Changing a nanobody against collagen XXI

The target is a domain of the human collagen alpha-1(XXI) chain (UniProt Q96P44).

Target sequence: GFDILLGLDVNKKVKKRIQLSPKKIKGYEVTSKVDLSELTSNVFPEGLPPSYVFVSTQRFKVKKIWDLWRILTIDGRPQIAVTLNGVDKILLFTTTSVINGSQVVTFANPQVKTLFDEGWHQIRLLVTEQDVTLYIDDQQIENKPLHPVLGILINGQTQIGKYSGKEETVQFDVQKLRIYCDP

Starting nanobody, numbered sequentially along the chain: EVQLVESGGGVVQPGGSLRLSCAASGFTFSSYALYWYRQAAGIERELIASIYSGGSTYYVDSVKGRFTISRDNSENTMYLQMNSLRAEDTGLYYCARVEYDYTWGSYETFDSWGQGTLVTVSS

Backbone model:
């Protein structure tokens, strides 16, 4: 699997830690002055397989629309994104598509609103060639179909914690941000 | 009301240098990545360099090592320092801002362009 926090050098870039005890560090407090970006070729040198699992554990107070994780083209367009819409309290998943180059799956089930209660939550997206399934805190919320995907271009940037469409860093706390590719 | 205005183009001999500027207004400059494109006669615009808000840069192979993109957030200005210019660098140079926003089931992009500044590299 891939540790996106390690791939973006979060341990070097984020000074503030969230600590439960003297020997247990729980996570990172990301401030707006930090830039969590890296060349995709350095993080995913062979790209991503068509099937994978995205897992993140975060808390946030943000009421705007922001990308928890995104992979951009060289000209700044999203190829993959996990987006938290604080206005409508929904989750969006963007990936590639043979039909129009991209597709956006909307998860608007009322249970998704739990993500926006300012507490710690785990998001898991199980992405297959045919569908994507959202789990929140180990509960399956919704499964939605996908159109066939294209591979990603690795010549752009991989970023975490940015307002959608912008380069401004979102203030949030994160413990885990990983991709699992194992069958 | 987004405005991007390029300047600094001109005529230069091969091996020479030029510095292009892109003055921006109508938006929060520091919140966006910015891009230089160029367009030679009869060819589509091509991306040549990118600069992200945190200062990270990208260059296409044809200009890597010769061109340097930079930005000054206090002056709302992006720059392109072009060294070791070649005849094939001749063209109209544009700065650009790209933004995207989500709709139900998709996203839309909003490209803002300057008018361009002409660079001519002549022997």
């Amino acid at each position: 699997g891939f540790d996106i926090l390690l791939g973006l050098d979060v341990n070097k870039k984020v000074k503030k830690r969230i600590q439960l005890s003297p020997k247990k560090i729980k996570g990172y407090e990301v401030t707006s002055k930090v830039d969590l970006s890296e060349l995709t070729s350095n993080v995913f040198p062979e790209g991503l397989p068509p099937s994978y699992v995205f897992v993140s554990t975060q808390r946030f107070k943000v009421k705007k629309i922001w990308d928890l994780w995104r992979i951009l083209t060289i000209d700044g367009r999203p190829q993959i994104a996990v987006t938290l819409n604080g206005v409508d309290k929904i989750l969006l998943f963007t990936t590639t598509s043979v039909i129009n180059g991209s597709q956006v799956v909307t998860f608007a089930n009322p249970q998704v609103k739990t993500l926006f209660d300012e507490g710690w939550h785990q998001i898991r997206l199980l992405v297959t060639e045919q569908d994507v399934t959202l789990y929140i805190d180990d509960q399956q919320i919704e499964n939605k179909p996908l159109h066939p995907v294209l591979g990603i271009l690795i010549n752009g940037q991989t970023q975490i914690g940015k307002y959608s469409g912008k380069e401004e860093t979102v203030q949030f706390d994160v413990q885990k941000l990983r991709i699992y590719c194992d069958p | 009301e987004v405005q991007l205005v390029e300047s600094g183009g001109g005529v230069v001999q091969p091996g020479g240098s030029l510095r292009l500027s892109c003055a921006a207004s109508g938006f929060t400059f520091s919140s966006y990545a910015l891009y230089w494109y160029r367009q030679a006669a009869g060819i589509e615009r091509e991306l040549i360099a990118s600069i992200y808000s945190g200062g990270s840069t990208y260059y296409v192979d044809s200009v890597k090592g010769r061109f340097t993109i930079s930005r000054d957030n206090s002056e709302n200005t992006m720059y392109l320092q072009m060294n070791s210019l070649r005849a094939e660098d001749t063209g109209l140079y544009y700065c650009a801002r790209v933004e995207y926003d989500y709709t139900w089931g998709s996203y839309e992009t909003f490209d803002s362009w300057g008018q361009g500044t002409l660079v001519t590299v002549s022997s």

All structures and binding effects here are computational predictions, unconfirmed by measurement.

What does D101K/W104P/T109Y do to the starting design? In the binder's CDR3, D101 grazes target I65, W104 rests on target T106, and T109 lies against target R77.

Result: The candidate is predicted to be damaging, so the start remains the working design. Y109 still meets target R77, but K101 and P104 make no lasting contact, and binder Y102 and Y107 lose hydrogen bonds to target T83 and the P78 backbone. The loop may be disturbed, though no single change can be blamed.

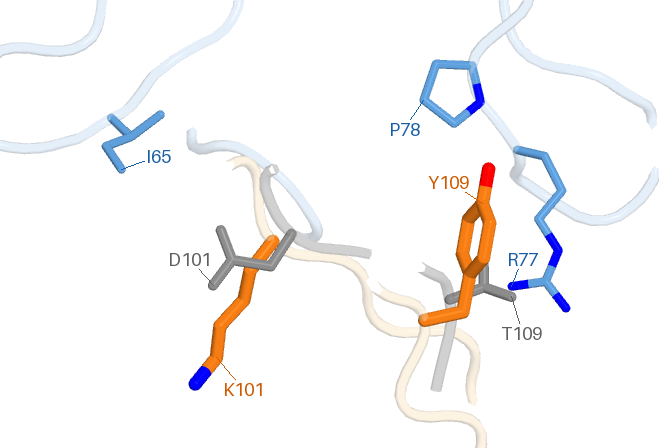
T109Y and D101K with target I65, R77 and P78, showing old side chains in gray, new ones in orange and target residues in blue. In every panel, a dashed line is a polar contact in that particular model; the discussion ignores those that don't recur across predictions.

What follows from Y102S? This CDR3 tyrosine hydrogen-bonds to target T83 and sits against T83, L92, V104 and S164.

Result: The change is expected to reduce affinity greatly and is dropped. No reliable bound structure emerges, so new contacts cannot be described. Serine keeps a hydroxyl but probably lacks the reach and ring surface to fill this partly hydrophobic site.

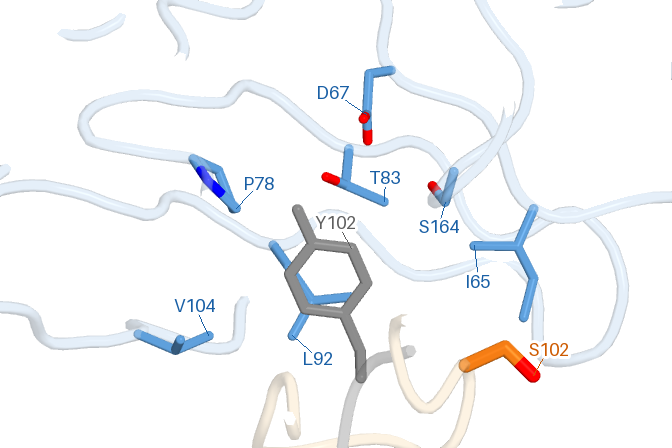
Y102S with the surrounding target residues, including T83, L92, V104 and S164.

How does G54S/S56R fare in CDR2? Binder G54 only brushes target D35, as binder S56 does target Q157.

Result: The pair is predicted to be tolerated, with no clear gain, and is not kept. S54 hydrogen-bonds to target D35, while R56 forms a salt bridge with target E38 and a hydrogen bond to Q157. Binder Y102 loses touch with target S164. The cost of desolvating and ordering these polar groups may cancel the value of their bonds.

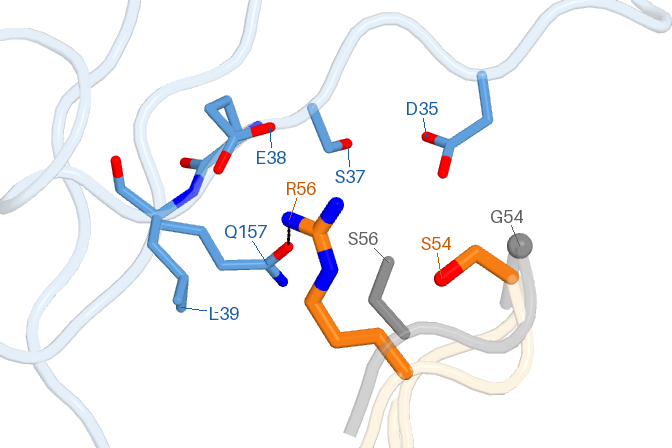
S56R and G54S with target D35, S37, E38, L39 and Q157.

What is the effect of S106T, which adds a methyl group to a CDR3 serine that lightly touches target V104?

Result: The predicted effect is negative, and the working design stands. The threonine still only skims target V104. Contacts appear elsewhere, including a hydrogen bond from the binder G105 backbone to target T106, but binder Y102 loses target V104, and binder Y107 loses target T94 and its bond to the P78 backbone. The branched side chain may shift the loop at these tyrosines' expense in this setting.

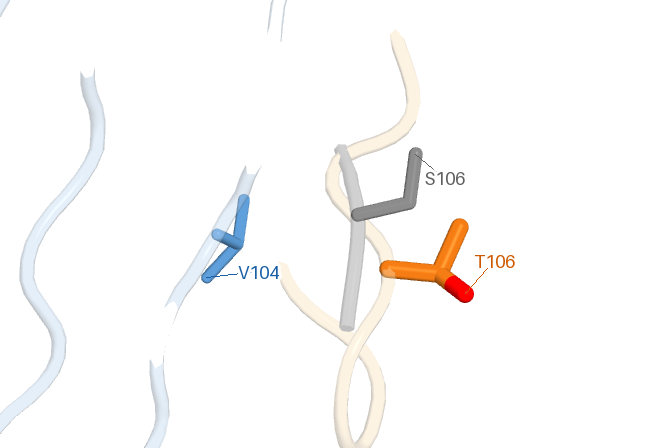
S106T beside target V104.

What happens with S50A/G54S/S56H? These CDR2 residues begin with only marginal contact to target I74, D35 and Q157, respectively.

Result: This candidate is predicted to boost binding greatly and becomes the working design. A50 still just reaches target I74. S54 hydrogen-bonds to target Q157 and, through its backbone, to D35, while H56 lies against target E38 and L39. Binder Y35 gains a bond to the target D75 backbone, and binder A33 eases away from target E167. A compact ring at 56 may suit this surface better than the earlier arginine, but S50A could also matter, so the credit cannot be divided.

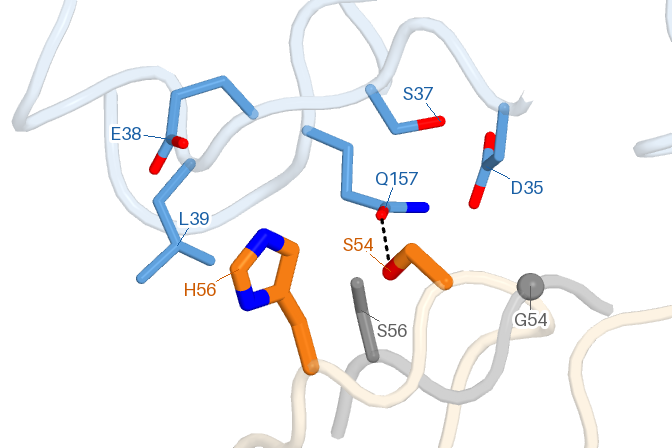
S56H and G54S with target D35, S37, E38, L39 and Q157.

How does A33S affect the new working design? The CDR1 alanine now has only a glancing contact with target E167.

Result: The predicted effect is neutral, and alanine stays. S33 hydrogen-bonds to target Q157 and E167, and binder Y32 engages target E167 and E168. However, binder S31 loses its backbone bond to target E167, and binder Y35 loses its bonds to the target D75 and G76 backbone. One hydrogen-bond network seems to be traded for another of similar worth.

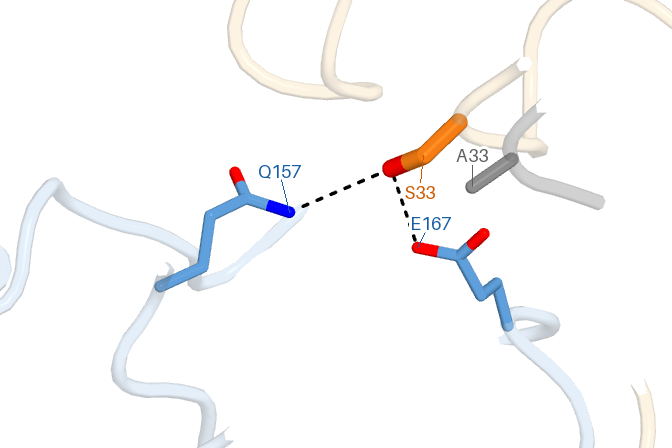
A33S with target Q157 and E167.

What comes of Y58H, at a CDR2 tyrosine that leans on target I74?

Result: It is predicted to be severely damaging and is discarded. H58 touches target L39, I74 and N155 and hydrogen-bonds to the N155 backbone. Binder A33 regains target E167, while binder S54 loses its backbone bond to target D35. These contacts do not readily explain so large a penalty. Perhaps the smaller, more polar ring covers the hydrophobic isoleucine less well.

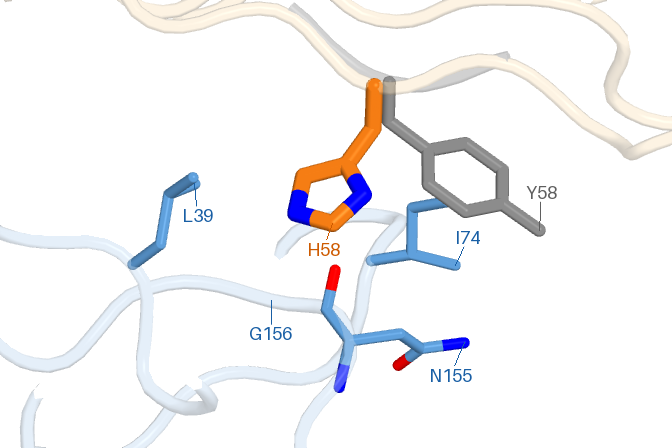
Y58H with target L39, I74, N155 and G156.

How does V98K/S106T fare in CDR3? Binder V98 scarcely reaches target D75, R77 and G165, and binder S106 brushes target V104.

Result: The pair is expected to enhance affinity, and both changes join the working design. K98 lies along target D75 and R77, forming a salt bridge with D75 despite the nearby positive charge of R77. Binder T106 only grazes target S102 and V104, and binder Y35 loses its bond to the target D75 backbone. Since S106T alone is predicted to be damaging, the lysine is the likelier source of the gain, although that comparison comes from an earlier design.

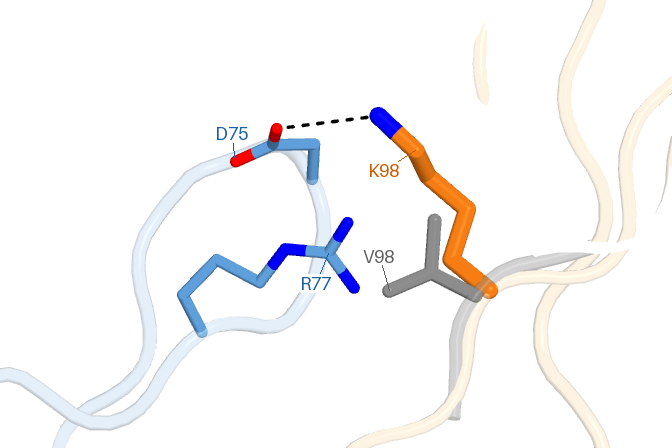
V98K with target D75 and R77.

What does D101K/W104P do at this stage, when neither CDR3 residue has a persistent contact with the target?

Result: The candidate is predicted to be slightly advantageous and is carried forward. Neither new residue holds a contact, though binder Y35 recovers its bond to the target D75 backbone. Any benefit is probably indirect, through loop shape or charge. The contrast with the first candidate casts suspicion on T109Y, but the designs differ elsewhere too, and there W104 has a contact to lose.

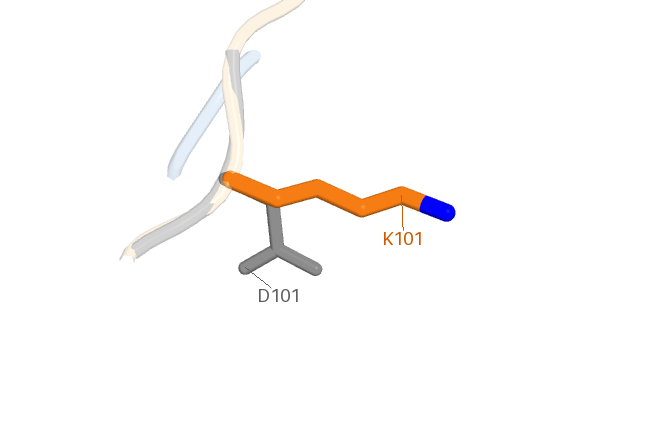
D101K, with no target residue near enough to be drawn.

What is the effect of A33S/T103V? Binder A33 skims target E167, while T103 in CDR3 has no regular partner on the target.

Result: Affinity is expected to stay about the same, and neither change is kept. V103 makes no stable contact. S33 again bonds to target Q157 and E167, and binder Y32 gains contacts as binder S31 and Y35 lose hydrogen bonds, apparently the same even exchange.

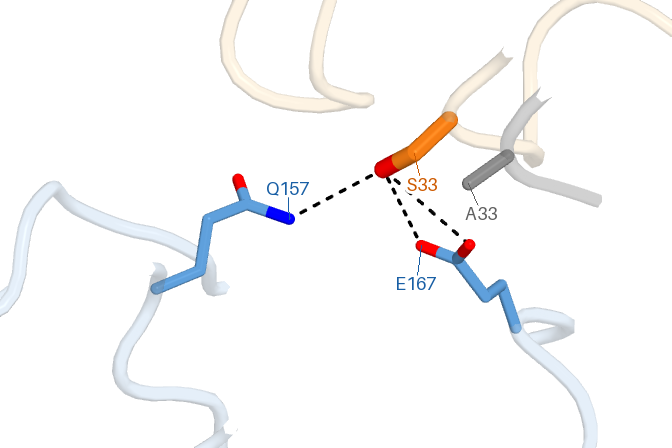
A33S beside target Q157 and E167.

What about A33S/T103V/P104K? Of the binder residues replaced, A33 lightly touches target E167, and T103 and P104 hold no contact.

Result: These changes are predicted to be tolerated without benefit, leaving the working design as it is. S33 repeats its trade of hydrogen bonds, and neither V103 nor K104 settles on the target. Proline therefore seems not to be essential at binder position 104.

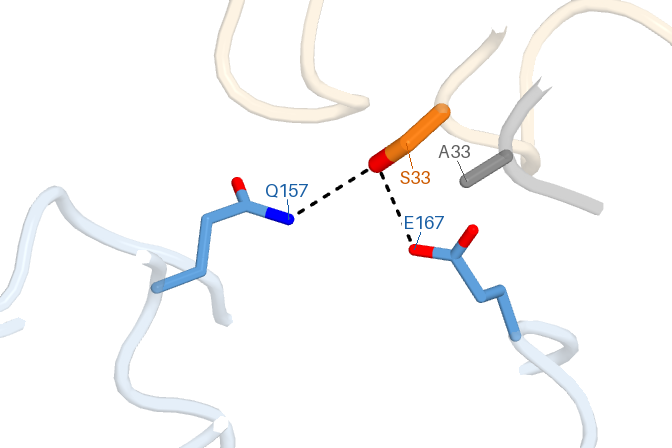
The A33S site with target Q157 and E167.

What follows from Y100M? This CDR3 tyrosine hydrogen-bonds to target D67, R70 and the G165 backbone, and nestles against P78, S164 and G165.

Result: The change is predicted to diminish binding slightly and is set aside. M100 retains only target P78. Binder E99 also loses contact with target G165, and binder Y102 loses a hydrogen bond to target D67. Methionine's lack of a hydroxyl plausibly explains the direction, but the penalty is milder than the lost contacts suggest.

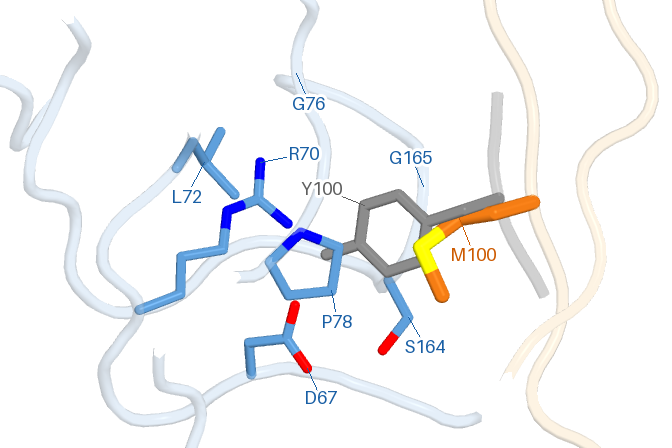
Y100M among target residues including D67, R70, P78, S164 and G165.

How does A33S/H56Y/T103I compare with the working design? Binder H56 rests on target E38 and L39, A33 grazes target E167, and T103 has no lasting contact.

Result: The predicted effect is about neutral, and the candidate is not adopted. Y56 keeps both of histidine's partners and adds a hydrogen bond to target E38. S33 makes its usual exchange, and I103 finds no partner. This fits the idea that either ring can cover the patch opposite binder position 56.

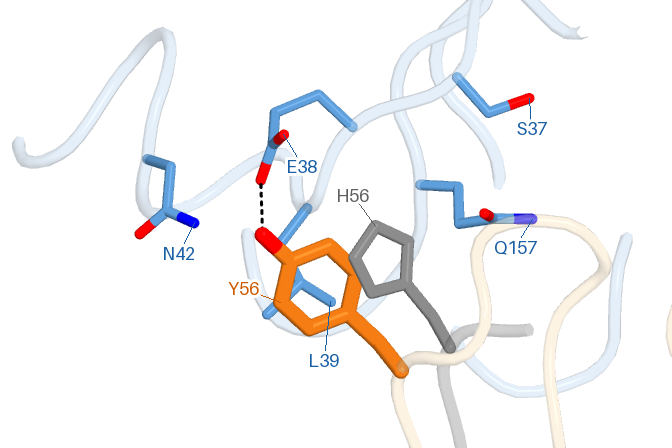
H56Y with target S37, E38, L39, N42 and Q157.

What does A33S/T103V/S112L do? Binder A33 just reaches target E167, while T103 and S112 in CDR3 have no consistent contact with the target.

Result: Binding is predicted to be essentially unchanged, so the working design is retained. S33 rearranges the same hydrogen bonds, and neither V103 nor L112 engages the target. Added hydrophobic surface presumably offers little with nothing to lie against.

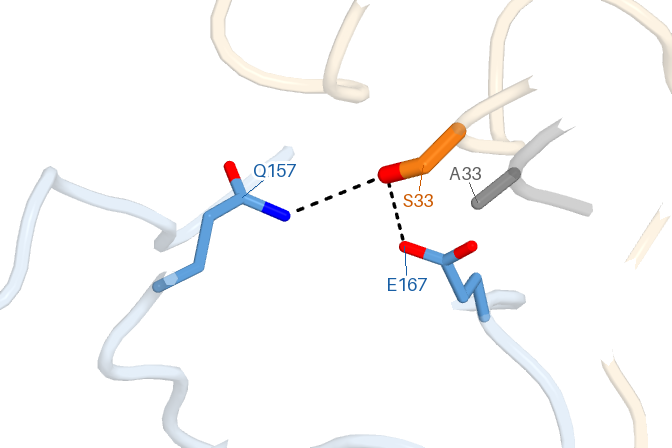
A33S shown alongside target Q157 and E167.

The best design overall carries S50A/G54S/S56H/V98K/D101K/W104P/S106T. It is predicted to bind far better than the start, with a confidently modelled interface.

Final sequence: EVQLVESGGGVVQPGGSLRLSCAASGFTFSSYALYWYRQAAGIERELIAAIYSSGHTYYVDSVKGRFTISRDNSENTMYLQMNSLRAEDTGLYYCARKEYKYTPGTYETFDSWGQGTLVTVSS

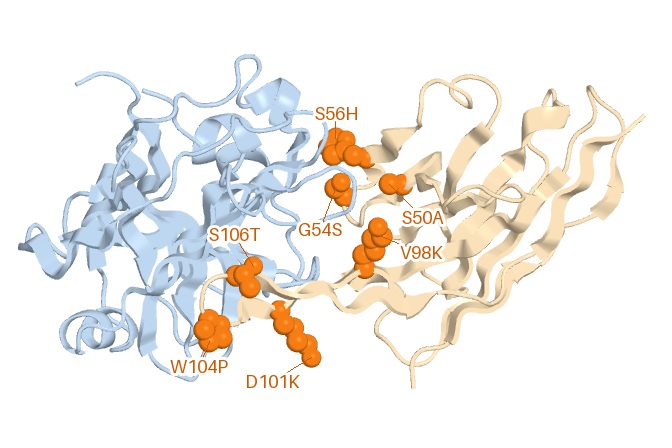
The whole final complex, with the target in pale blue, the binder in pale orange and side chains that differ from the start as orange spheres.

For this target, the predictions favor an interface built on binder tyrosines: Y102 against target T83, L92 and V104, Y58 against target I74, and, less critically, Y100 bonded to target D67 and R70. In CDR2 they favor A50, S54 and H56 as a set, with the serine reaching target D35 and Q157 and the ring covering target E38 and L39, where tyrosine also appears acceptable. In CDR3 they favor complementary charges, with K98 paired to target D75 and the unchanged D111 paired to target R77.

The predictions argue against serine at binder position 102, histidine at 58 and, mildly, methionine at 100, and they suggest caution with S106T alone and possibly a bulky residue at 109. They show little to gain from the changes tried at 33, 103 and 112, where new hydrogen bonds displace existing ones or the side chain finds no partner on the target.